Mutating a minibinder against an IrrE N-terminal-like domain

The chemical problem at this site was to cover a largely helical surface where aromatic and aliphatic side chains lay among charges of both signs. The target was an IrrE N-terminal-like domain-containing protein from Hyphomicrobiales, possibly just one domain of it, and the binder was a 77-residue miniprotein.

Target sequence: MAILKKSVTAPRPPETYNTSTAARDALRLAEGRNLRMQPLDVEGLATSIGLKISLESLPNEISGYLKKKDGYWMLGVNALHHPNRRRFTIAHELGHYFLHRHLGNFEDKAIFRRDQQANPREYEANEFAARLLMPEDRFLMVKQEYGDNVSAIAREFGVSELATQFRIDNVTRHLEID

Starting binder: DLRSILRELEEKAKNPSEKEAVRIFKEAIDSGETNEKKLKNAFMIAISDDDDDDNPEVTKLLVKLISAYFKKIREAQ

The two are predicted to dock like this:
């Protein structure tokens, strides 16, 4: 006996669905490919899905770029930046890859600058990067272990202390709902 | 105190990412901005500009300021 259950669910939470879903999909891909998950092997993730990474000496204000080629995407990253900054840059460009590459007005080359201008796609790429590098469930476990030691948490995920503090504020707010 | 931390940050921030983070937070405090989604997005931009050559003193003050302000917003709701 199969009963068709029409799924009567609460209204869906608004916003961030695309960034949250994209980051979850990317993490599942990394797990399926047996990549290191903490800190995430973000370079290995990019190459495993077909992007080619180019380490380039770029002007300091240029963090990286995502460029469409024939049959693949090139992810440029500034070789002169600190390794943690390069990890964030790769995650940011993966955000554009997952969220924006199919949009009709997405350019063949998108440049990520340190002094980046405000626009919604850059916000989404940065949110994707934070969710990819600091996934909520793993982040909460690490925060429980280290408490208020922001530096230790930041080292665990290979991110800045500023990014770590912002993530703490975001995820602990969700915990208060319970 | 938020205002005292902000004044110290305004004096000490030097690189573009530090200055942009300070500017975003100063505007939020001055305007009484409590829209967390808007503030979250603005801070996401600031953290994308994070420089590994940042002044550690400024970074610690920013972490303190951000934590205090979001706590204040949450308590006011």
């Amino acid at each position: 006996m199969a009963i068709l259950k029409k799924s009567v669910t609460a209204p869906r939470p608004p916003e961030t669905y695309n960034t949250s879903t994209a980051a979850r999909d990317a993490l599942r891909l990394a797990e399926g490919r047996n990549l290191r998950m903490q800190p995430l092997d973000v370079e290995g993730l990019a190459t495993s899905i077909g992007l080619k990474i180019s380490l380039e000496s770029l002007p300091n204000e240029i963090s990286g770029y995502l460029k469409k080629k024939d049959g693949y995407w090139m992810l440029g990253v500034n070789a002169l930046h600190h390794p943690n900054r390069r990890r964030f840059t790769i995650a940011h460009e993966l955000g554009h890859y997952f969220l924006h590459r199919h949009l009709g007005n997405f350019e063949d080359k998108a440049i990520f600058r340190r002094d980046q201008q405000a626009n919604p796609r850059e916000y989404e790429a940065n949110e994707f990067a934070a969710r990819l590098l600091m996934p909520e469930d793993r982040f909460l476990m690490v925060k429980q272990e280290y408490g208020d030691n922001v530096s230790a948490i930041a080292r665990e995920f290979g991110v800045s202390e500023l990014a770590t503090q912002f993530r703490i504020d975001n995820v602990t707010r969700h915990l208060e709902i319970d | 105190d938020l205002r005292s931390i902000l004044r110290e940050l305004e004096e000490k921030a030097k690189n573009p990412s530090e200055k942009e983070a300070v500017r975003i937070f100063k505007e939020a405090i001055d305007s009484g901005e409590t829209n967390e989604k808007k503030l979250k997005n603005a801070f996401m931009i600031a953290i994308s500009d994070d420089d590994d050559d940042d002044n550690p003193e400024v970074t610690k003050l920013l972490v303190k300021l951000i934590s205090a302000y979001f706590k204040k917003i949450r308590e006011a709701q």

All structures and changes in binding came from a model that predicted each variant's complex and judged its interface, so nothing here was measured.

At the start, the binder's third helix ran across target Phe88, Tyr123, Leu162 and Phe166, while its fourth met the target helix spanning Leu162 to Arg173. Each design was built on and compared with the incumbent, the best design up to that point.

1. V63N changed a valine in the binder's fourth helix that rested against target Leu162 and Gln165. The mutation was predicted to be strongly deleterious. The model could not place this binder with confidence, so there were no new contacts to interpret. A short polar amide probably made a poor cover for Leu162, and asparagine is also a weak helix former.

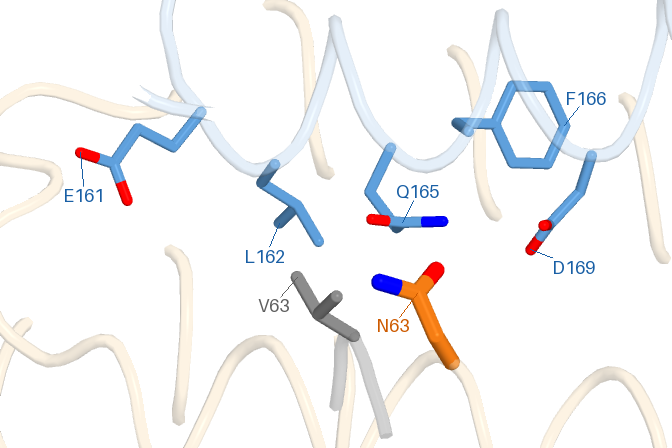
V63N near target Leu162, Gln165 and Phe166, with the old side chain in gray, the new one in orange and target residues in blue. Only one of the repeated predictions is pictured each time, with dashes for its possible hydrogen bonds; a bond that most other predictions lack is treated as absent in the text.

2. V63R and I73V came together, replacing that same valine and a fourth-helix isoleucine with no steady target contact. The pair was predicted to be neutral, and the starting design remained the incumbent. The binder shifted, with Arg63 lying along target Val150 and Gln165 and forming a salt bridge to Glu161, while Val73 stayed clear of the target. Any benefit from one mutation could have been masked by the other.

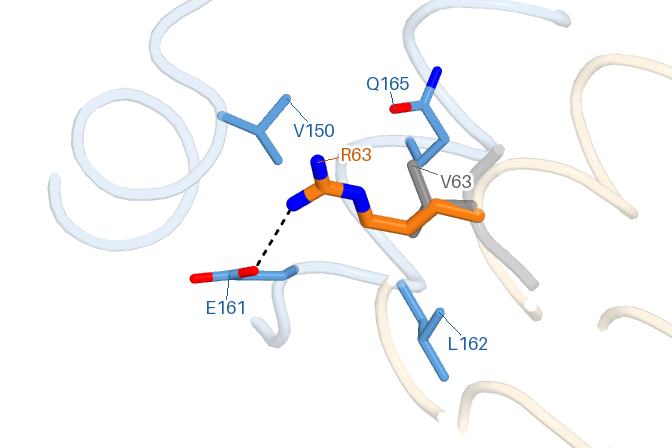
V63R with target Val150, Glu161, Leu162 and Gln165.

3. D50I altered the loop after the binder's third helix, where the aspartate only grazed target Arg85, Ser160 and Leu162. This design came out ahead in the prediction and became the incumbent. In a shifted pose, Ile50 settled against target Leu162, and binder Arg74 gained a hydrogen bond to the backbone of target Asp169. Exchanging a poorly engaged carboxylate for a hydrocarbon likely extended the nonpolar cover over Leu162.

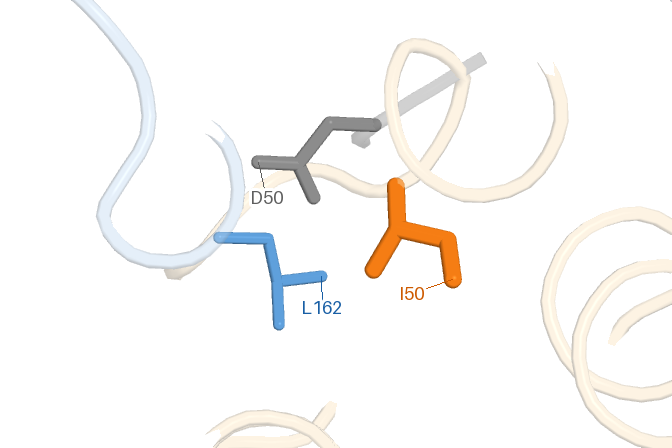
D50I beside target Leu162, with the old binder laid onto the new pose.

4. I66V shortened a fourth-helix residue that touched target Gln165 and Phe166. Predicted affinity decreased, and the mutation was dropped. Val66 reached only Phe166, and binder Phe43 and Ile47 lost their own contacts with that ring. Removing a single carbon seems to have loosened the whole cluster around it.

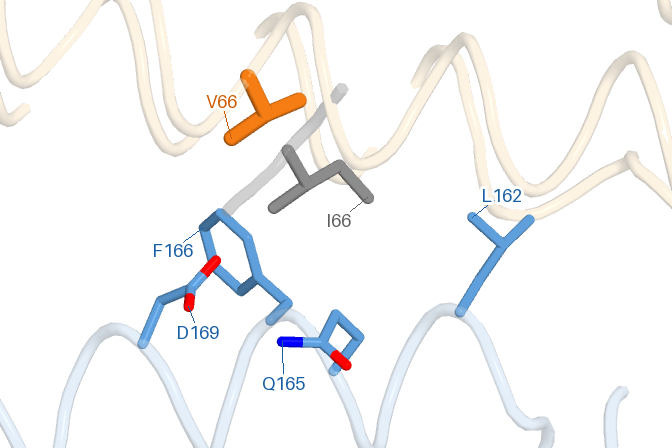
I66V with target Leu162, Gln165, Phe166 and Asp169.

5. N41M replaced a third-helix asparagine that leaned on target Tyr123. The design fell behind in the prediction and was set aside. Met41 touched the same tyrosine and gained no further partner, so the contacts did not explain the loss.

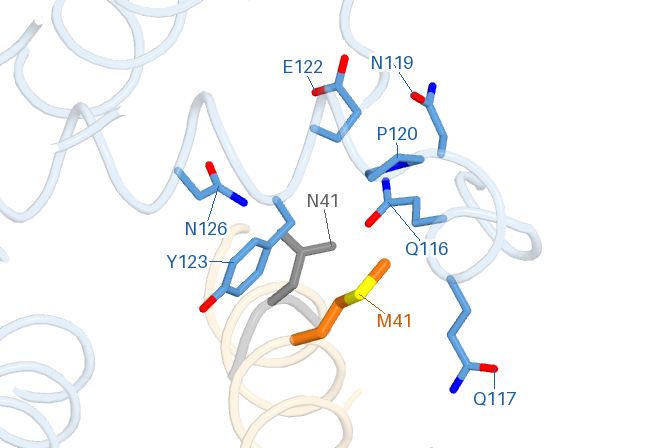
N41M among target Gln117, Glu122, Tyr123 and Asn126.

6. D49I was combined with V63R. Binder Asp49, at the end of the third helix, had a salt bridge to target Arg85, and Val63 now touched target Gln165. The pair was predicted to be beneficial, and both mutations were carried forward. Ile49 gave up the salt bridge but made a backbone hydrogen bond to Arg85. Arg63 stretched across target Val150, Leu162 and Gln165 and paired with Glu161. Arginine plausibly suited this spot because its stem could cover nonpolar surface while its tip met an acid, although neither mutation was tested alone.

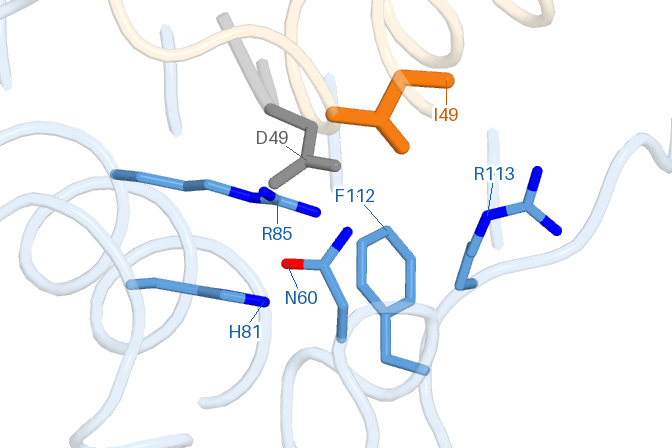
D49I near target Asn60, Arg85 and Phe112.

7. I47A trimmed a third-helix isoleucine that sat against target Leu162, Ala163 and Phe166. The prediction put it behind the incumbent, so isoleucine stayed. Ala47 retained only Leu162. Alanine favors helices, which made lost nonpolar packing a likelier cause than a weakened fold.

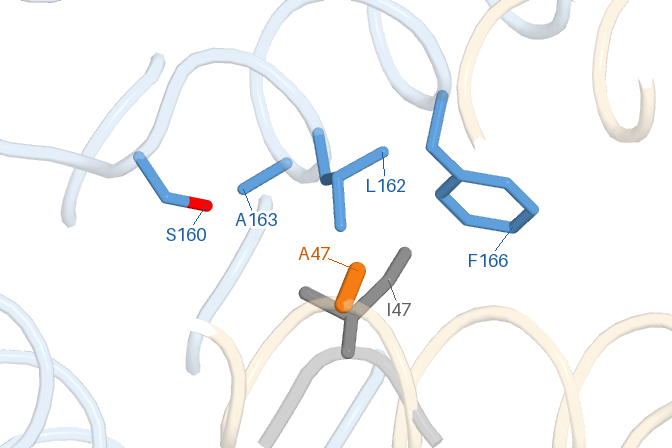
I47A with target Leu162, Ala163 and Phe166.

8. D53G removed a binder loop side chain that touched and hydrogen-bonded to target His82. The change was predicted to be neutral and was not adopted. Gly53 made no lasting contact, suggesting that the original bond was worth little, as often happens where water can supply the same interaction.

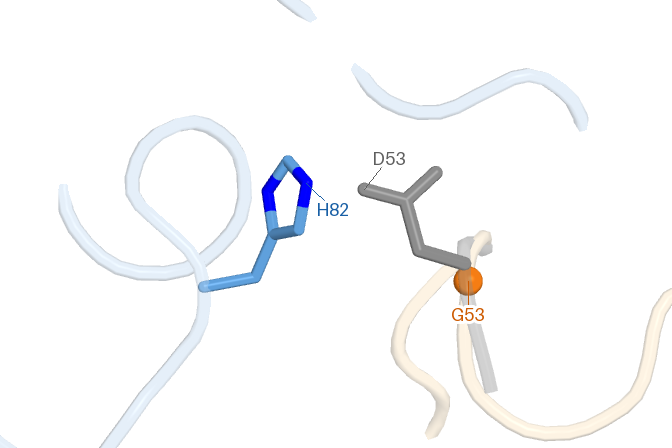
D53G beside target His82.

9. I66K put a charge in place of the binder isoleucine contacting target Gln165 and Phe166. Predicted affinity decreased sharply, and the incumbent stood. Lys66 still touched Phe166 and even formed a salt bridge with target Asp169, but it also approached the positive Arg173. The pose moved, binder Glu36 lost its salt bridge to Arg173, and binder Lys40 let go of target Phe166 and Asn170. The new ion pair apparently could not pay for bringing a charge into a nonpolar cluster and near another cation.

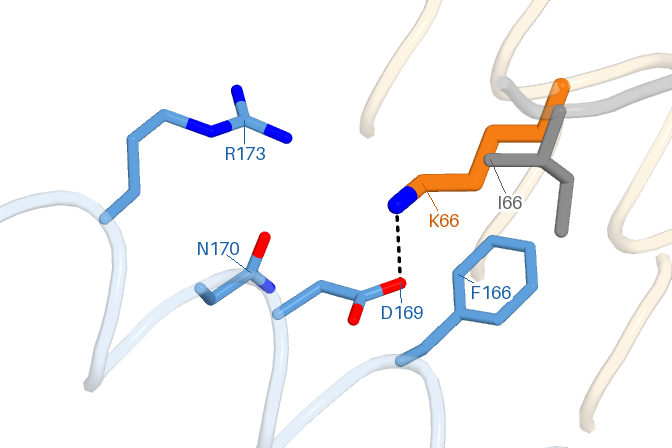
I66K with target Phe166, Asp169, Asn170 and Arg173, the old binder laid onto the new pose.

10. S17D changed a serine in the binder's second helix that just brushed target Asn60. Predicted affinity increased, making this the new incumbent. Asp17 formed salt bridges with target Arg85 and Arg114. Binder Glu20 also came against Arg114, and Ser48 against target Phe88 and Phe112, though binder Lys40 lost its hydrogen bond to target Asn170. The carboxylate probably helped by complementing a positive patch and drawing the second helix into the interface.

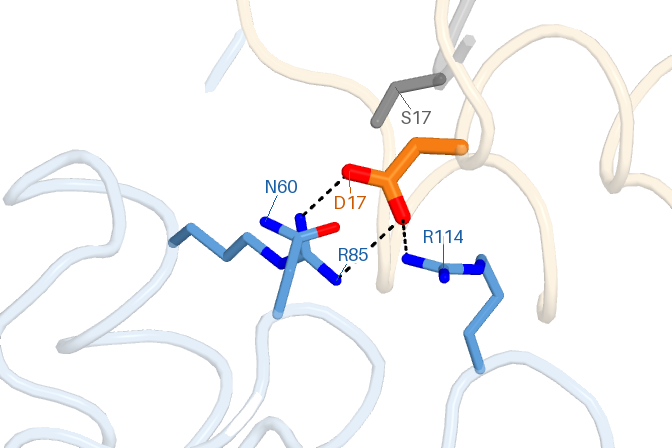
S17D with target Asn60, Arg85 and Arg114.

11. K38E reversed the charge of a third-helix residue that had no steady contact with the target. It was predicted to be deleterious and was discarded. Glu38 had no partner either, while binder Ile45 lost target Tyr123 and Ile66 lost target Leu162 and Asp169, with some gains elsewhere. The effect was presumably indirect, and the contacts did not reveal its cause.

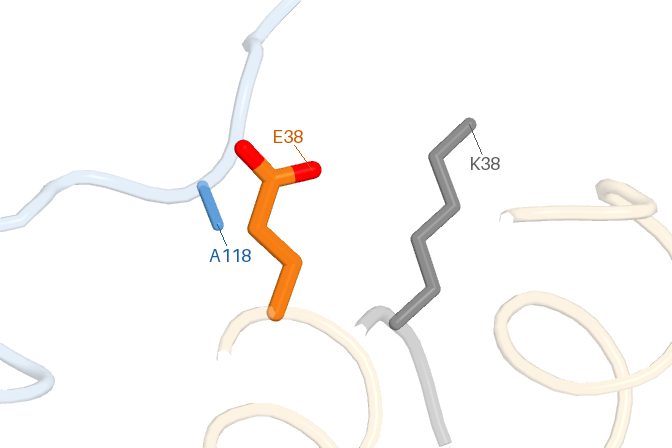
K38E near target Ala118.

12. R63L replaced the binder arginine that spanned target Val150, Glu161, Leu162 and Gln165, with a salt bridge to Glu161 and a hydrogen bond to Gln165. Leucine came out behind in the prediction, and arginine was kept. Leu63 still touched Leu162 and Gln165 but lost Val150 and both polar interactions. This suggested that, in this background, arginine's reach and charged tip added something beyond nonpolar contact.

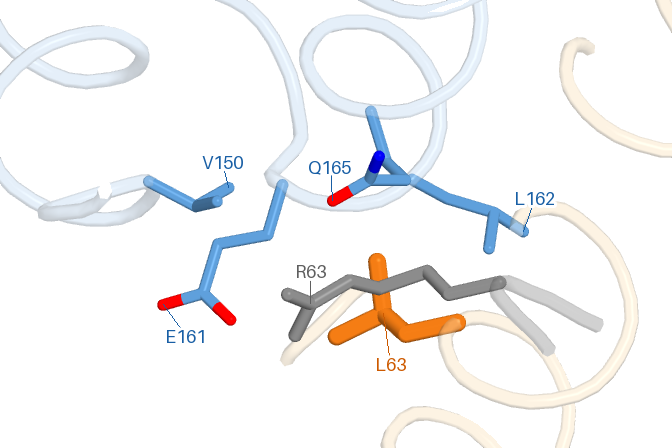
R63L with target Val150, Glu161, Leu162 and Gln165.

13. I47S returned to the binder isoleucine that by now contacted target Phe88 as well as Leu162, Ala163 and Phe166. The predicted effect was strongly deleterious, leaving the incumbent unchanged. Ser47 kept only Leu162, and binder Asp17 lost its salt bridge to target Arg114. Like alanine, serine left the space underfilled, and a hydroxyl in nonpolar surroundings probably added to the cost.

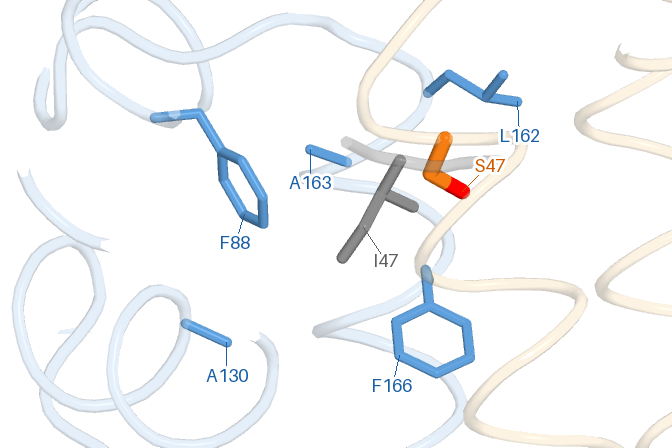
I47S with target Phe88, Leu162, Ala163 and Phe166.

14. I66P substituted proline for the fourth-helix isoleucine, which in this incumbent touched target Leu162, Gln165, Phe166 and Asp169. The design landed far behind in the prediction and was dropped. Pro66 held only Phe166, the pose changed, and binder Glu20, Met44 and Ile45 lost contacts. Proline has little reach and cannot donate a backbone hydrogen bond, so it likely disturbed the helix as well as the packing.

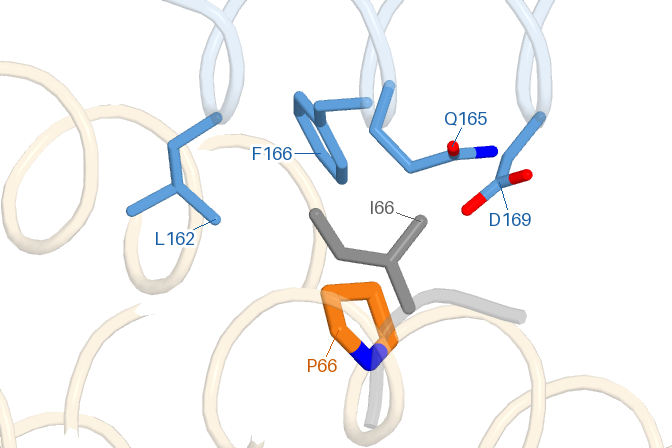
I66P with target Leu162, Gln165, Phe166 and Asp169.

15. I66M exchanged the same isoleucine, with the same target neighbors, for an unbranched side chain. The mutation was predicted to be beneficial and joined the incumbent. Met66 lay against target Leu162, Gln165 and Phe166 and no longer touched Asp169. Binder Met44 gained target Phe88 and Ala130 while leaving Glu127, and binder Arg63 lost its hydrogen bond to Gln165. Methionine plausibly fitted because it was long, flexible and uncharged, whereas valine and proline fell short and lysine brought a charge.

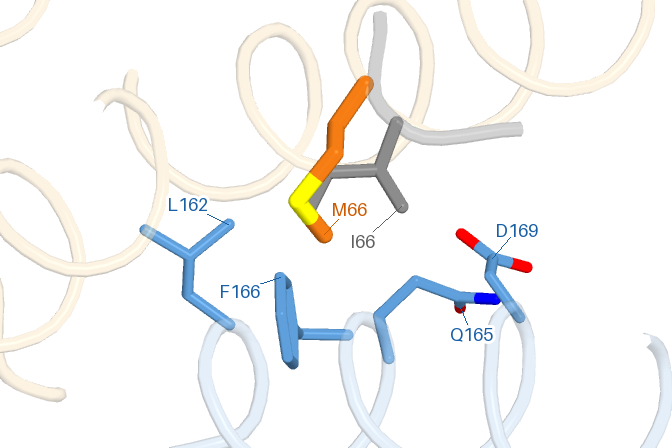
I66M with target Leu162, Gln165, Phe166 and Asp169.

16. P16E replaced a proline at the start of the binder's second helix that made only glancing contact with target Arg114. Predicted affinity decreased, so the proline was retained. Glu16 found no steady partner, and binder Asp17 and Glu20 lost their interactions with Arg114. The rigid proline may have helped position those acids, a role that one more negative charge could not fill.

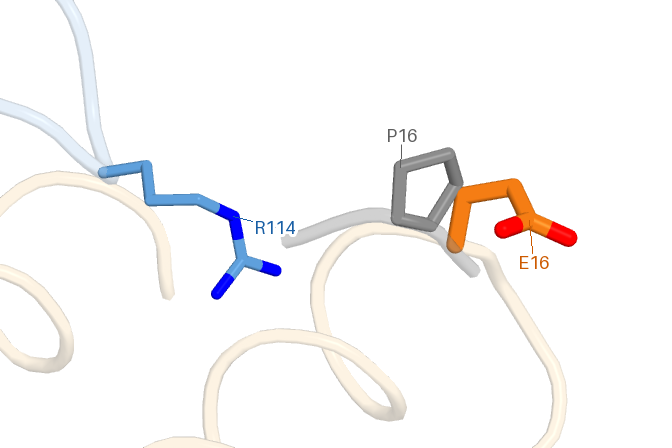
P16E beside target Arg114.

The best design overall was design 15, carrying S17D, D49I, D50I, V63R and I66M. It came out far ahead of the start in the prediction, with a confidently modelled interface.

Final binder: DLRSILRELEEKAKNPDEKEAVRIFKEAIDSGETNEKKLKNAFMIAISIIDDDDNPEVTKLLRKLMSAYFKKIREAQ

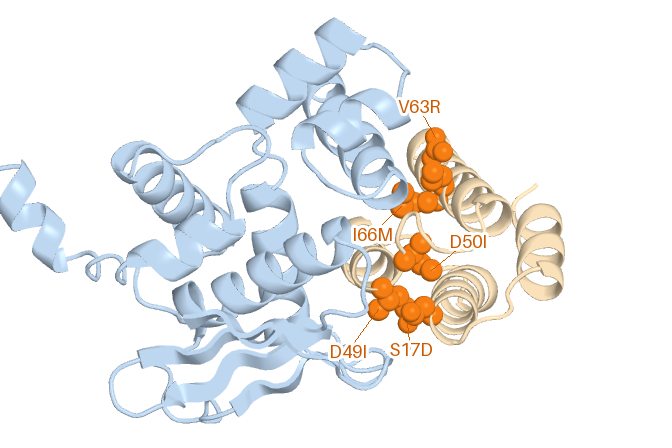
The final complex, with the target in pale blue, the binder in pale orange and side chains that differ from the start as orange spheres.

The predictions favored close nonpolar cover over target Phe88, Leu162, Ala163 and Phe166. That meant a bulky hydrophobe at binder position 47, a long uncharged side chain such as methionine at 66, and isoleucine at 50. Binder Phe43, Met44, Leu62 and Phe70 completed this face but were never varied. Around it, the predictions favored matched charges: an acid at binder 17 for target Arg85 and Arg114, and arginine at 63 for target Glu161. Binder Ile49 was supported only together with Arg63, and the side chain at 53 appeared dispensable.

The changes to avoid, by these predictions, were small or polar residues at binder 47, valine, lysine or proline at 66, and asparagine at 63. Binder Pro16, Lys38 and Asn41 were each preferred to the one replacement tried. A new salt bridge was favored at the rim of this site, but did not make up for disturbing its nonpolar center.